The target is a DUF2283 domain-containing protein from Bacillota.

Target sequence: MSARRRKLTLNYDKEHDVMYVSLGAPKPSYCDDDIEGVLIRRSLESNRLSGVTIMDFSRKTKEQLKRIIPFNLDISELYR

Starting antibody Fv, with heavy (HC) and light (LC) chains each numbered sequentially: VH: QVQLLESGGKLVKPGGSLRLSCAASGFDFDDYAMIWIRQAPGKGLEWISYINSNGSDIIYADSLMGRFTISRDNAKNSLYLQMNSLRTEDTAVYYCARLSPIRLNKNESDYFIIHWGQGTLVTVSS VL: DIVMTQSPLSLPVTPGEPASISCRSSQSLLDDDGDTYLEWYLQKPGQSPQLLIYLVSNRFSGVPDRFSGSGSGTDFTLKISRVEAEDAGVYYCMQDLEIKLTFGGGTKVEIK

Co-folded model of the target and the binder:
């Protein structure tokens, strides 16, 4: 159970079309899975979700991202 | 504009069951986490339950002791609270609320309780 | 659970005078992301609560600048520099450091 819904940080690399989404304070993390170019990251210390890396972001649809992203995220925030 | 409208509150006897609904409009409902908060008459606010945008993560207050079930139907833009084994201390106005983003700076956002419905009164009395 | 304690419970105020409401948490609300997760809400008579202040001191959109929040760690204060009739209602502090949200007991501000 997550103790807190954590602050959302978005960084878009326009040159490579990659969206980095991070939850809470930065922590050492590993890639747990790669689902259709969405890399699921987890904290090494706690094994909790720490974010996602969305490859080829401009080619992903809202429906695709809603299906894949495994945490509470207002998908509309990604398109601001 | 964001609108949330609770319904289903009424008088029920102890031990009874009741289902509350919250109709959402003016936003893409399946993009947002939702919560239930209640307020006993003349008393303060108490968080009850949380459900994330697709329903995969659900959290309840310990005080409910497994008697309530939160759910959502994103096709109907509706949030629900099924209340079983009702007790007199469950008498309250029940609010649904949306966790809404506030942009803190160029690339950071966080979610806060901003949009509330008007509430629906549940009275549990013999 | 994080216990939130407010004082006073009731605060009668003459219009145009200042008001100050205290909130204390049973543990620090400072998160490791550097933010302190304390909000203030106002519930006017017959209405649902409305957000006034988020993260200790930030006024929510549309909230008049006569409202200010301050504090750190476990001790927080909401101040109204010049109370107006529309400010009547019950003020709640709330912590959202944890998903298990908790509210203070409320402070009823009455206009005399």
């Amino acid at each position: 159970m997550s103790a807190r819904r954590r602050k959302l940080t978005l960084n878009y690399d326009k040159e490579h079309d990659v969206m980095y989404v991070s939850l809470g304070a930065p922590k050492p993390s590993y890639c747990d899975d790669d689902i259709e170019g969405v890399l699921i990251r987890r904290s090494l210390e706690s094994n909790r979700l720490s974010g996602v890396t969305i490859m080829d972001f401009s080619r992903k649809t809202k429906e695709q991202l809603k299906r894949i992203i495994p945490f509470n995220l207002d998908i509309s925030e990604l398109y601001r | 504009q964001v609108q949330l409208l609770e319904s289903g509150g009424k008088l029920v006897k102890p031990g009874g069951s009741l289902r509350l609904s919250c109709a959402a409009s003016g936003f893409d409902f399946d993009d947002y986490a939702m919560i239930w908060i209640r307020q006993a008459p003349g008393k303060g606010l108490e968080w009850i339950s949380y459900i994330n945008s697709n329903g995969s993560d659900i959290i309840y207050a310990d005080s409910l002791m497994g008697r309530f079930t939160i759910s959502r139907d994103n096709a109907k833009n509706s949030l629900y609270l099924q209340m079983n084994s009702l007790r007199t201390e469950d008498t309250a106005v029940y609010y649904c609320a949306r966790l809404s983003p506030i942009r803190l700076n160029k690339n950071e956002s966080d979610y806060f309780i901003i949009h509330w419905g008007q509430g629906t009164l549940v009275t549990v009395s013999s | 659970d994080i216990v939130m304690t407010q004082s006073p419970l009731s605060l009668p105020v003459t219009p145009g005078e200042p008001a100050s409401i205290s909130c204390r948490s049973s543990q620090s609300l400072l998160d490791d992301d550097g933010d302190t997760y304390l909000e203030w809400y106002l519930q006017k008579p017959g209405q649902s609560p409305q957000l006034l202040i988020y993260l200790v001191s930030n006024r929510f959109s549309g909230v008049p600048d006569r409202f200010s929040g301050s504090g750190s760690g476990t001790d927080f204060t909401l101040k109204i520099s010049r109370v107006e009739a529309e400010d009547a209602g019950v003020y709640y502090c709330m912590q959202d450091l944890e998903i298990k949200l908790t509210f203070g007991g409320g402070t009823k501000v009455e206009i005399k």

All structures and binding effects described here were computed, not measured.

## Design 1

LC Y37->W enlarged a CDR-L1 residue that only grazed target K7. This was predicted to weaken binding greatly, and the mutation was dropped. No reliable pose emerged, leaving the cause unclear, though the indole may have been too bulky.

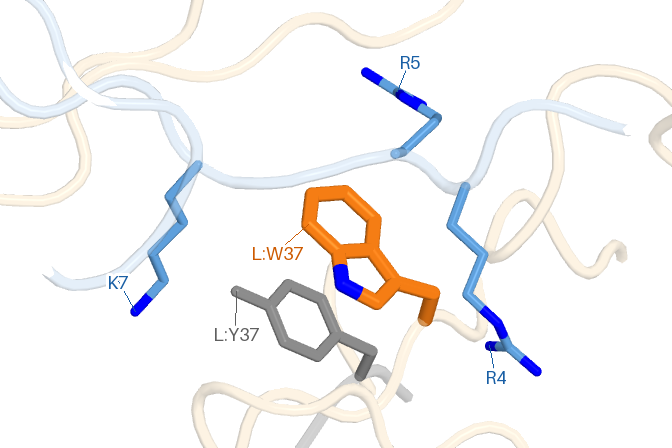
LC Y37->W near target R4, R5 and K7, with the old side chain gray, the new one orange and target residues blue. Each close-up shows one of several predicted models, with close polar atoms joined by dashes; the description keeps to bonds found in a majority of the models.

## Design 2

HC Y50->E replaced a CDR-H2 tyrosine that brushed target N72. The mutation was predicted to strengthen binding and entered the parent sequence. E50 formed a salt bridge with target R5, which also came to rest against HC L99. A carboxylate probably suited this basic N-terminal stretch better than an underused ring.

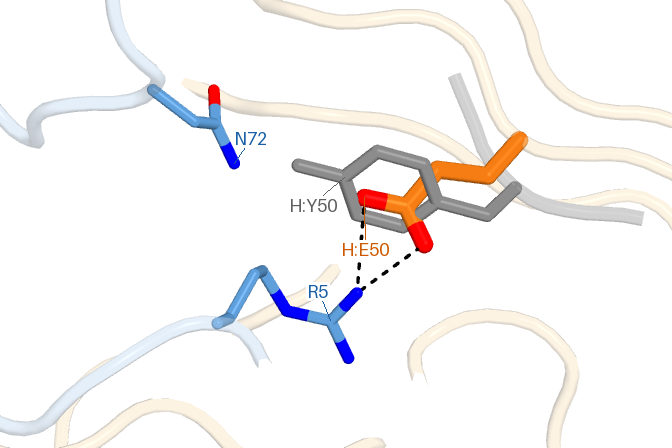
HC Y50->E with target R5 and N72.

## Design 3

HC K106->E reversed a charge in CDR-H3, at a position with no lasting target contact. Predicted binding was essentially unchanged, so K106 stayed. The glutamate only skimmed target R80, apparently too loosely for the opposite charges to matter.

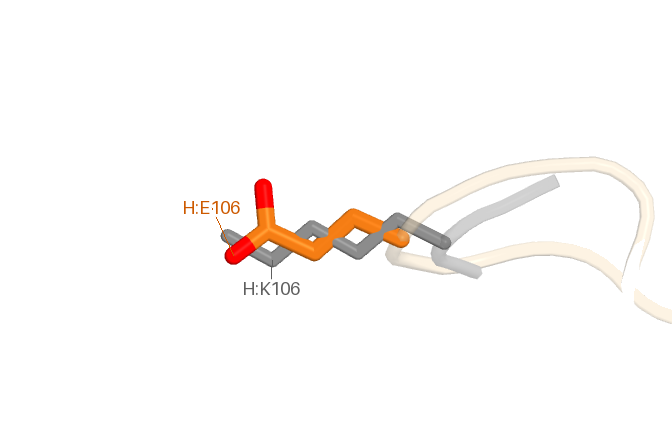
HC K106->E, with no target residue close enough to draw.

## Design 4

HC L99->F + LC D35->F altered a CDR-H3 leucine lying against target R5 and a CDR-L1 aspartate paired with target K7. Together they were predicted to diminish binding and were discarded. F99 lost hold of R5, while F35 touched K7 but could not complement its charge. LC contacts with target A3 and R4 also disappeared, although HC S53 gained a hydrogen bond to target N72. Either mutation could have been responsible.

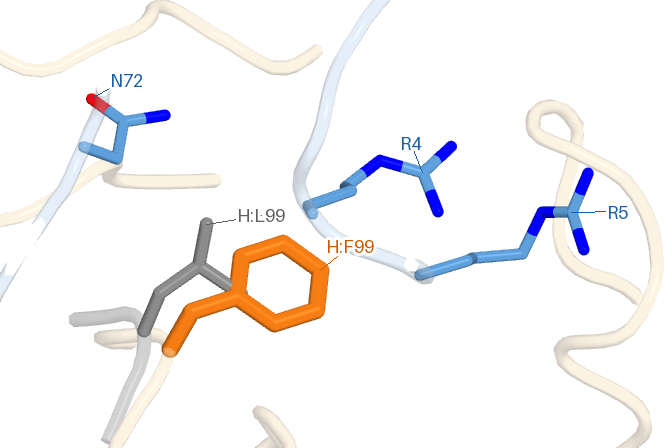
HC L99->F with target R4, R5 and N72.

## Design 5

HC L99->A shortened the same leucine beside target R5. Binding was predicted to weaken sharply, and the parent sequence was retained. The complex could not be modelled with confidence, but losing nonpolar bulk may have left R5 or the base of CDR-H3 unsupported.

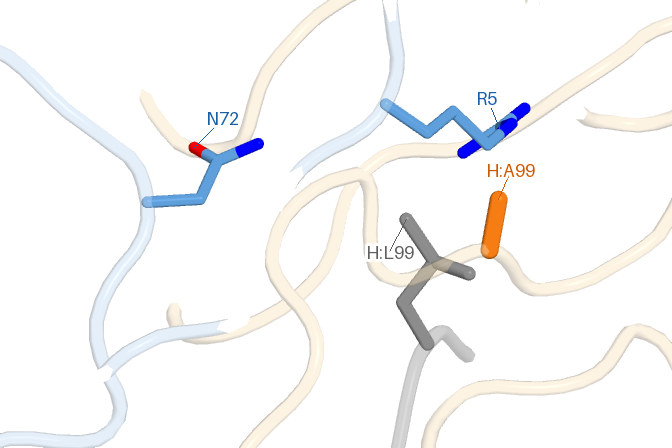
HC L99->A with target R5 and N72.

## Design 6

In HC Y32->R + LC I99->E, the CDR-H1 tyrosine had leaned on and hydrogen-bonded to target D74, and the CDR-L3 isoleucine had contacted target A3 and R5. The pair was predicted to boost binding, and both joined the parent sequence.

R32 made a salt bridge with D74, whereas E99 only brushed target R4. HC D31 gained a hydrogen bond to target S76, HC S109 settled against target E77, and LC D33 reached target A25. Meanwhile, HC D110 and LC Y37 let go of R4. The new charge pair is a plausible explanation, but neither mutation was tested alone.

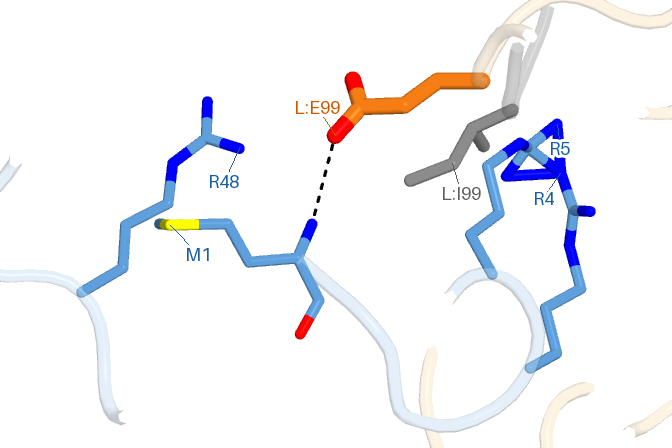
LC I99->E with target M1, R4, R5 and R48, the old binder overlaid on the new pose.

## Design 7

HC Y111->W changed a CDR-H3 tyrosine that lay against target D74 and hydrogen-bonded to it. The swap was predicted to weaken binding and was not kept. Tryptophan contacted target R5 instead, and HC contacts with target F71, S76 and E77 were lost. The smaller ring and its hydroxyl probably fitted D74 better.

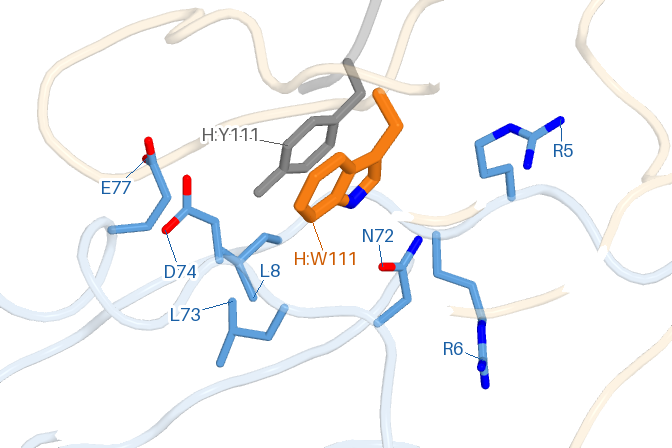
HC Y111->W with target R5, R6, L8, N72, L73, D74 and E77.

## Design 8

HC P101->S replaced a CDR-H3 proline resting on E77 in a target helix. Serine was predicted to diminish binding, so proline remained. S101 kept the contact and added a hydrogen bond to E77, yet the same neighboring contacts faded as in design 7. Proline's rigidity may have been worth more than the extra bond.

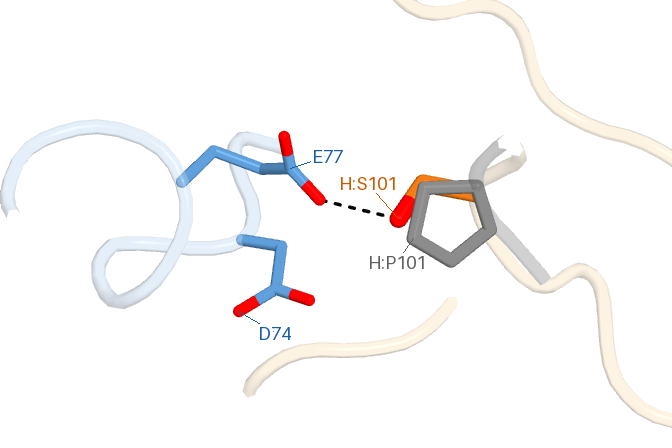
HC P101->S with target D74 and E77.

## Design 9

HC D31->Q + LC D33->Y removed two CDR1 carboxylates. D31 had paired with target K66 and hydrogen-bonded to S76, while D33 had paired with target K7 and touched A25. The combination was predicted to weaken binding and was set aside.

Q31 still touched K66, and Y33 spread over target K7 and G24 to P26, bonding to the G24 backbone. Both salt bridges were gone, however. Their loss may have outweighed the broader contact and a new pairing of HC D57 with target R48.

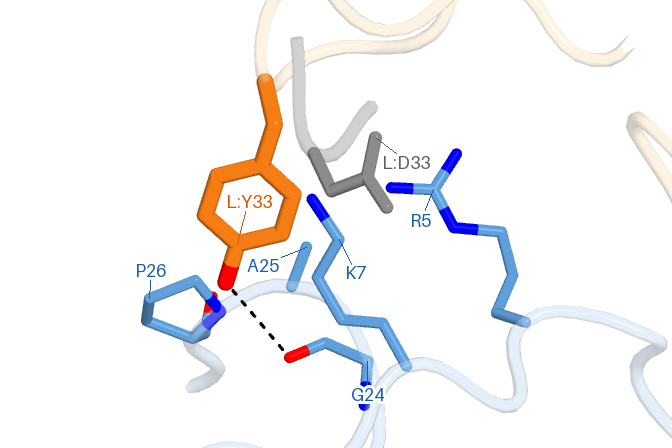
LC D33->Y with target R5, K7, G24, A25 and P26.

## Design 10

LC E98->D shortened a CDR-L3 residue that had no regular partner on the target. Predicted binding held level, and E98 stayed. A hydrogen bond involving backbone appeared between D98 and target R4, to no evident benefit.

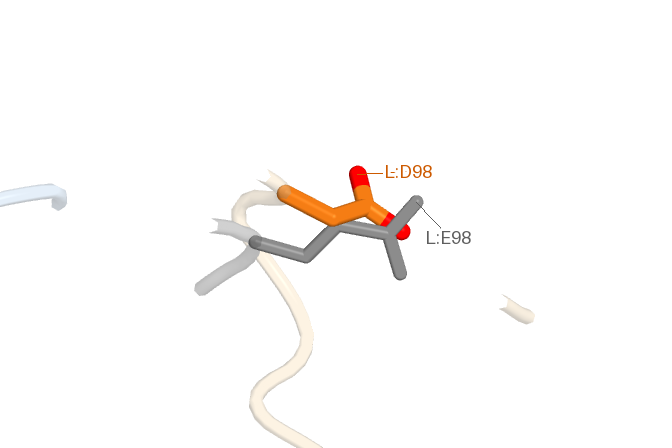
LC E98->D, with no target residue near enough to show.

## Design 11

HC S109->D changed a CDR-H3 serine that paired backbone to backbone with target L8 and both touched and hydrogen-bonded to E77. This was predicted to diminish binding severely and was rejected. The backbone pairing survived, but a carboxylate now faced E77, and HC Y111 lost its hydrogen bond to target D74. Repulsion where a hydroxyl had donated a bond was the likely cause.

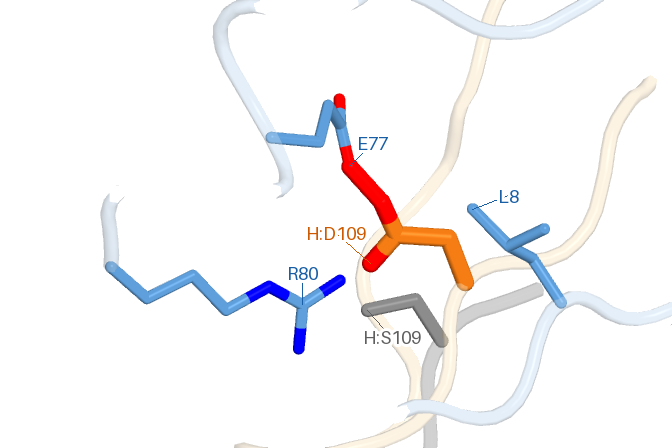
HC S109->D with target L8, E77 and R80.

## Design 12

HC D57->W + HC N107->Q involved a CDR-H2 aspartate grazing target M1 and S2, and a CDR-H3 asparagine bonded to the backbone of L10 in a target strand. The pair was predicted to weaken binding markedly, and neither was kept. W57 lay against S2. Q107 preserved the backbone pairing but lost asparagine's additional bond to L10, perhaps through its extra length. The tryptophan could also have contributed.

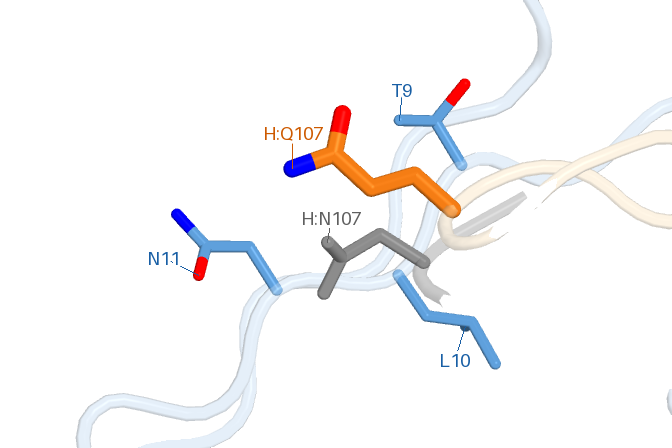
HC N107->Q with target T9, L10 and N11.

## Design 13

HC N54->Y + HC N107->Y replaced a CDR-H2 asparagine touching target F71 and the asparagine bonded to target L10. Again, binding was predicted to diminish greatly, and the parent sequence stood. Y54 kept F71 and added contact with target K66, including a bond to its backbone. Y107 retained only the backbone pairing with L10. Losing the same bond in two designs suggests that N107 mattered, although neither isolated it.

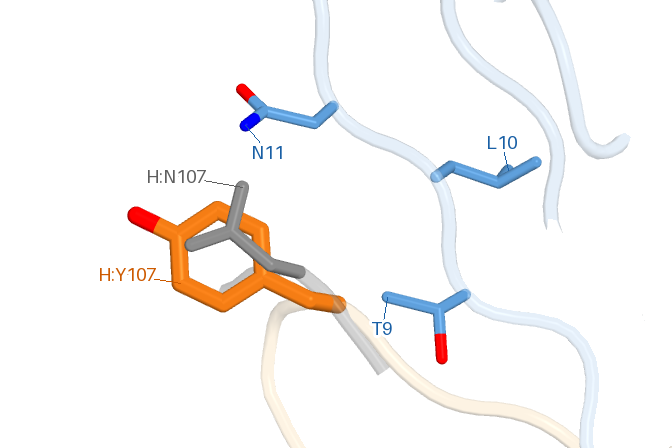
HC N107->Y with target T9, L10 and N11.

## Design 14

HC D30->T + LC L101->V altered a CDR-H1 aspartate paired with target K66 and a CDR-L3 leucine just reaching target R5. Little change in binding was predicted, and neither was adopted. T30 hydrogen-bonded to K66, and V101 made no sustained contact. With HC D31 also serving K66, a neutral polar group may have sufficed.

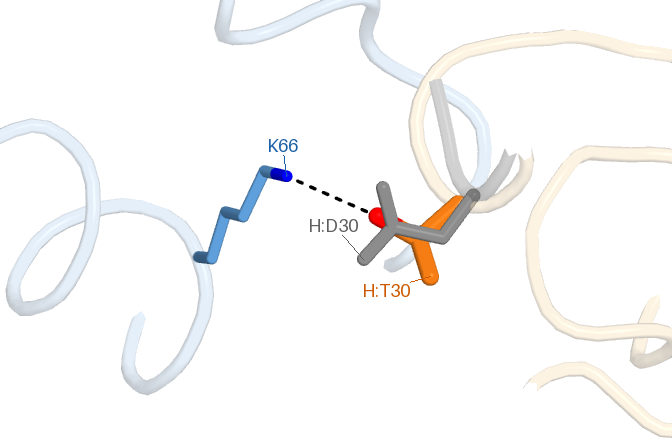
HC D30->T with target K66.

## Design 15

HC D57->S changed the aspartate loosely touching target M1 and S2. It was predicted to weaken binding, so D57 stayed. Serine hydrogen-bonded to the backbone of target M1 and A3 and nestled against A3. These gains do not explain the result, though negative charge near the basic N-terminus may have been useful.

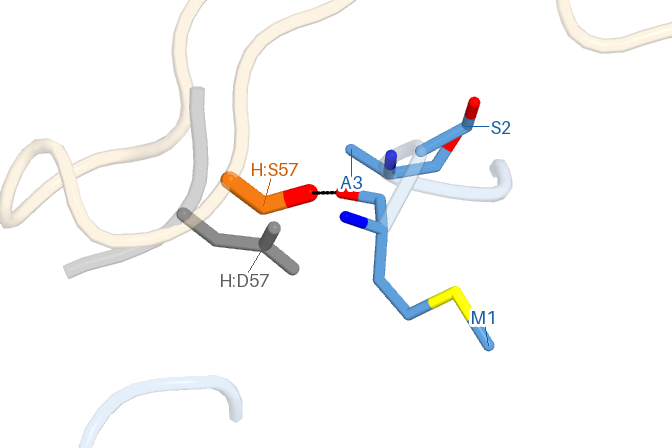
HC D57->S with target M1, S2 and A3.

## Design 16

LC D35->T + LC E99->Y removed an aspartate paired with target K7 and a glutamate skimming target R4. These mutations were predicted to diminish binding and were not carried forward. T35 offered K7 a hydrogen bond in place of the salt bridge, Y99 only grazed target S2 and R4, and LC D33 lost target A25. Reduced charge complementarity at either position was a likely factor.

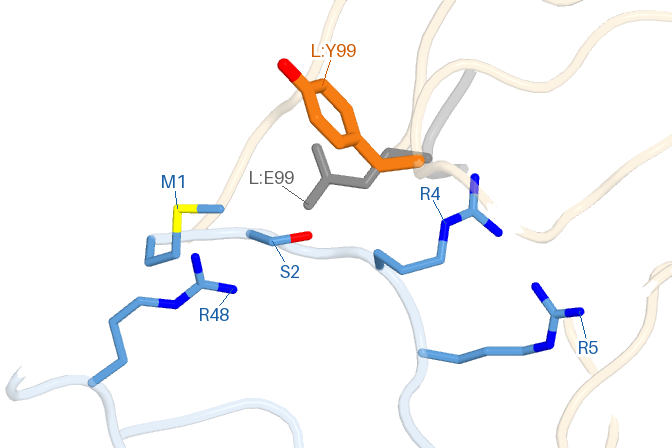
LC E99->Y with target M1, S2, R4, R5 and R48.

## Design 17

HC L99->I changed the branching of a leucine that, in the current parent sequence, no longer contacted the target consistently. Isoleucine was predicted to strengthen binding and was adopted. It restored contact with target R5. Considering the earlier alanine and phenylalanine, a medium-sized aliphatic group seemed to fit best, with beta-branching perhaps improving its placement.

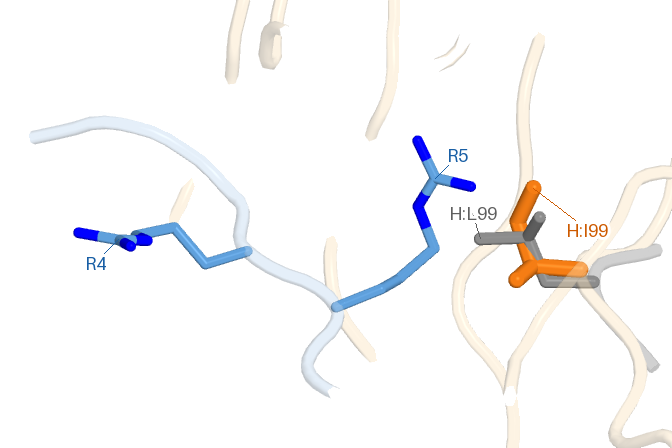
HC L99->I with target R4 and R5.

## Design 18

HC I58->M altered a CDR-H2 residue with no persistent target contact. Predicted binding stayed about the same, and I58 was retained. Methionine found no partner either. The salt bridge from HC E50 to target R5 disappeared, and the contacts do not explain why this cost so little.

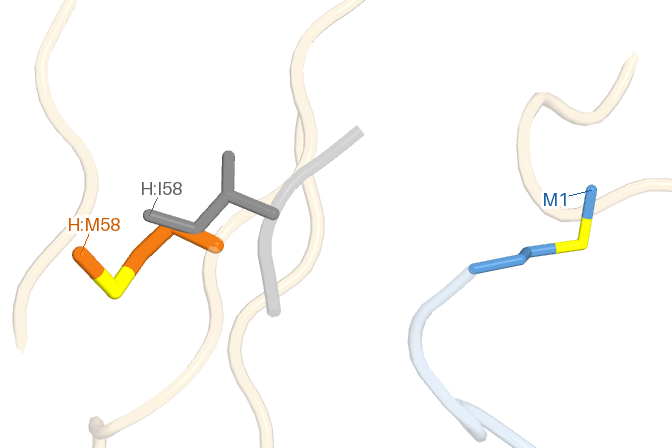
HC I58->M with target M1.

## What the predictions favor

Design 17 was best overall. It carried HC Y32->R + HC Y50->E + HC L99->I + LC I99->E and was predicted to strengthen binding greatly over the start, with a confidently modelled interface.

Final sequence: VH: QVQLLESGGKLVKPGGSLRLSCAASGFDFDDRAMIWIRQAPGKGLEWISEINSNGSDIIYADSLMGRFTISRDNAKNSLYLQMNSLRTEDTAVYYCARISPIRLNKNESDYFIIHWGQGTLVTVSS VL: DIVMTQSPLSLPVTPGEPASISCRSSQSLLDDDGDTYLEWYLQKPGQSPQLLIYLVSNRFSGVPDRFSGSGSGTDFTLKISRVEAEDAGVYYCMQDLEEKLTFGGGTKVEIK

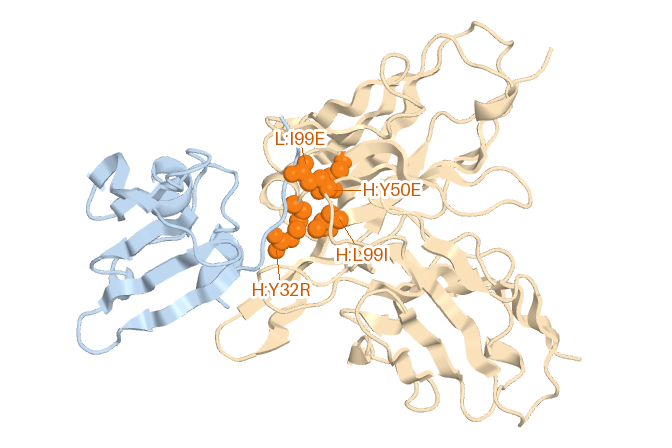
The final complex, with the target pale blue, the binder pale orange and side chains that differ from the start as orange spheres.

The predictions favor acidic partners for the target's basic residues: HC E50 and LC D96 for R5, LC D33 and D35 for K7, LC D32 for K27, and HC D28, D30 and D31 for helical K62 and K66. Target R5 also suits a medium-sized aliphatic neighbor, HC I99. Around acidic D74 and E77, the favored residues are basic HC R32, hydroxyl-bearing HC Y111 and S109, and rigid HC P101. HC N107 and S109 hold the target strand at L10 and L8 through backbone pairing, with compact polar side chains preferred.

The predictions argue against an acid facing target E77, alanine at HC 99, tryptophan at LC 37 or HC 111, serine at HC 57 or 101, and probably larger residues at HC 107. They also discourage trading the salt bridges to target K7 for neutral contacts, since added surface or hydrogen bonds did not reliably make up for lost charge.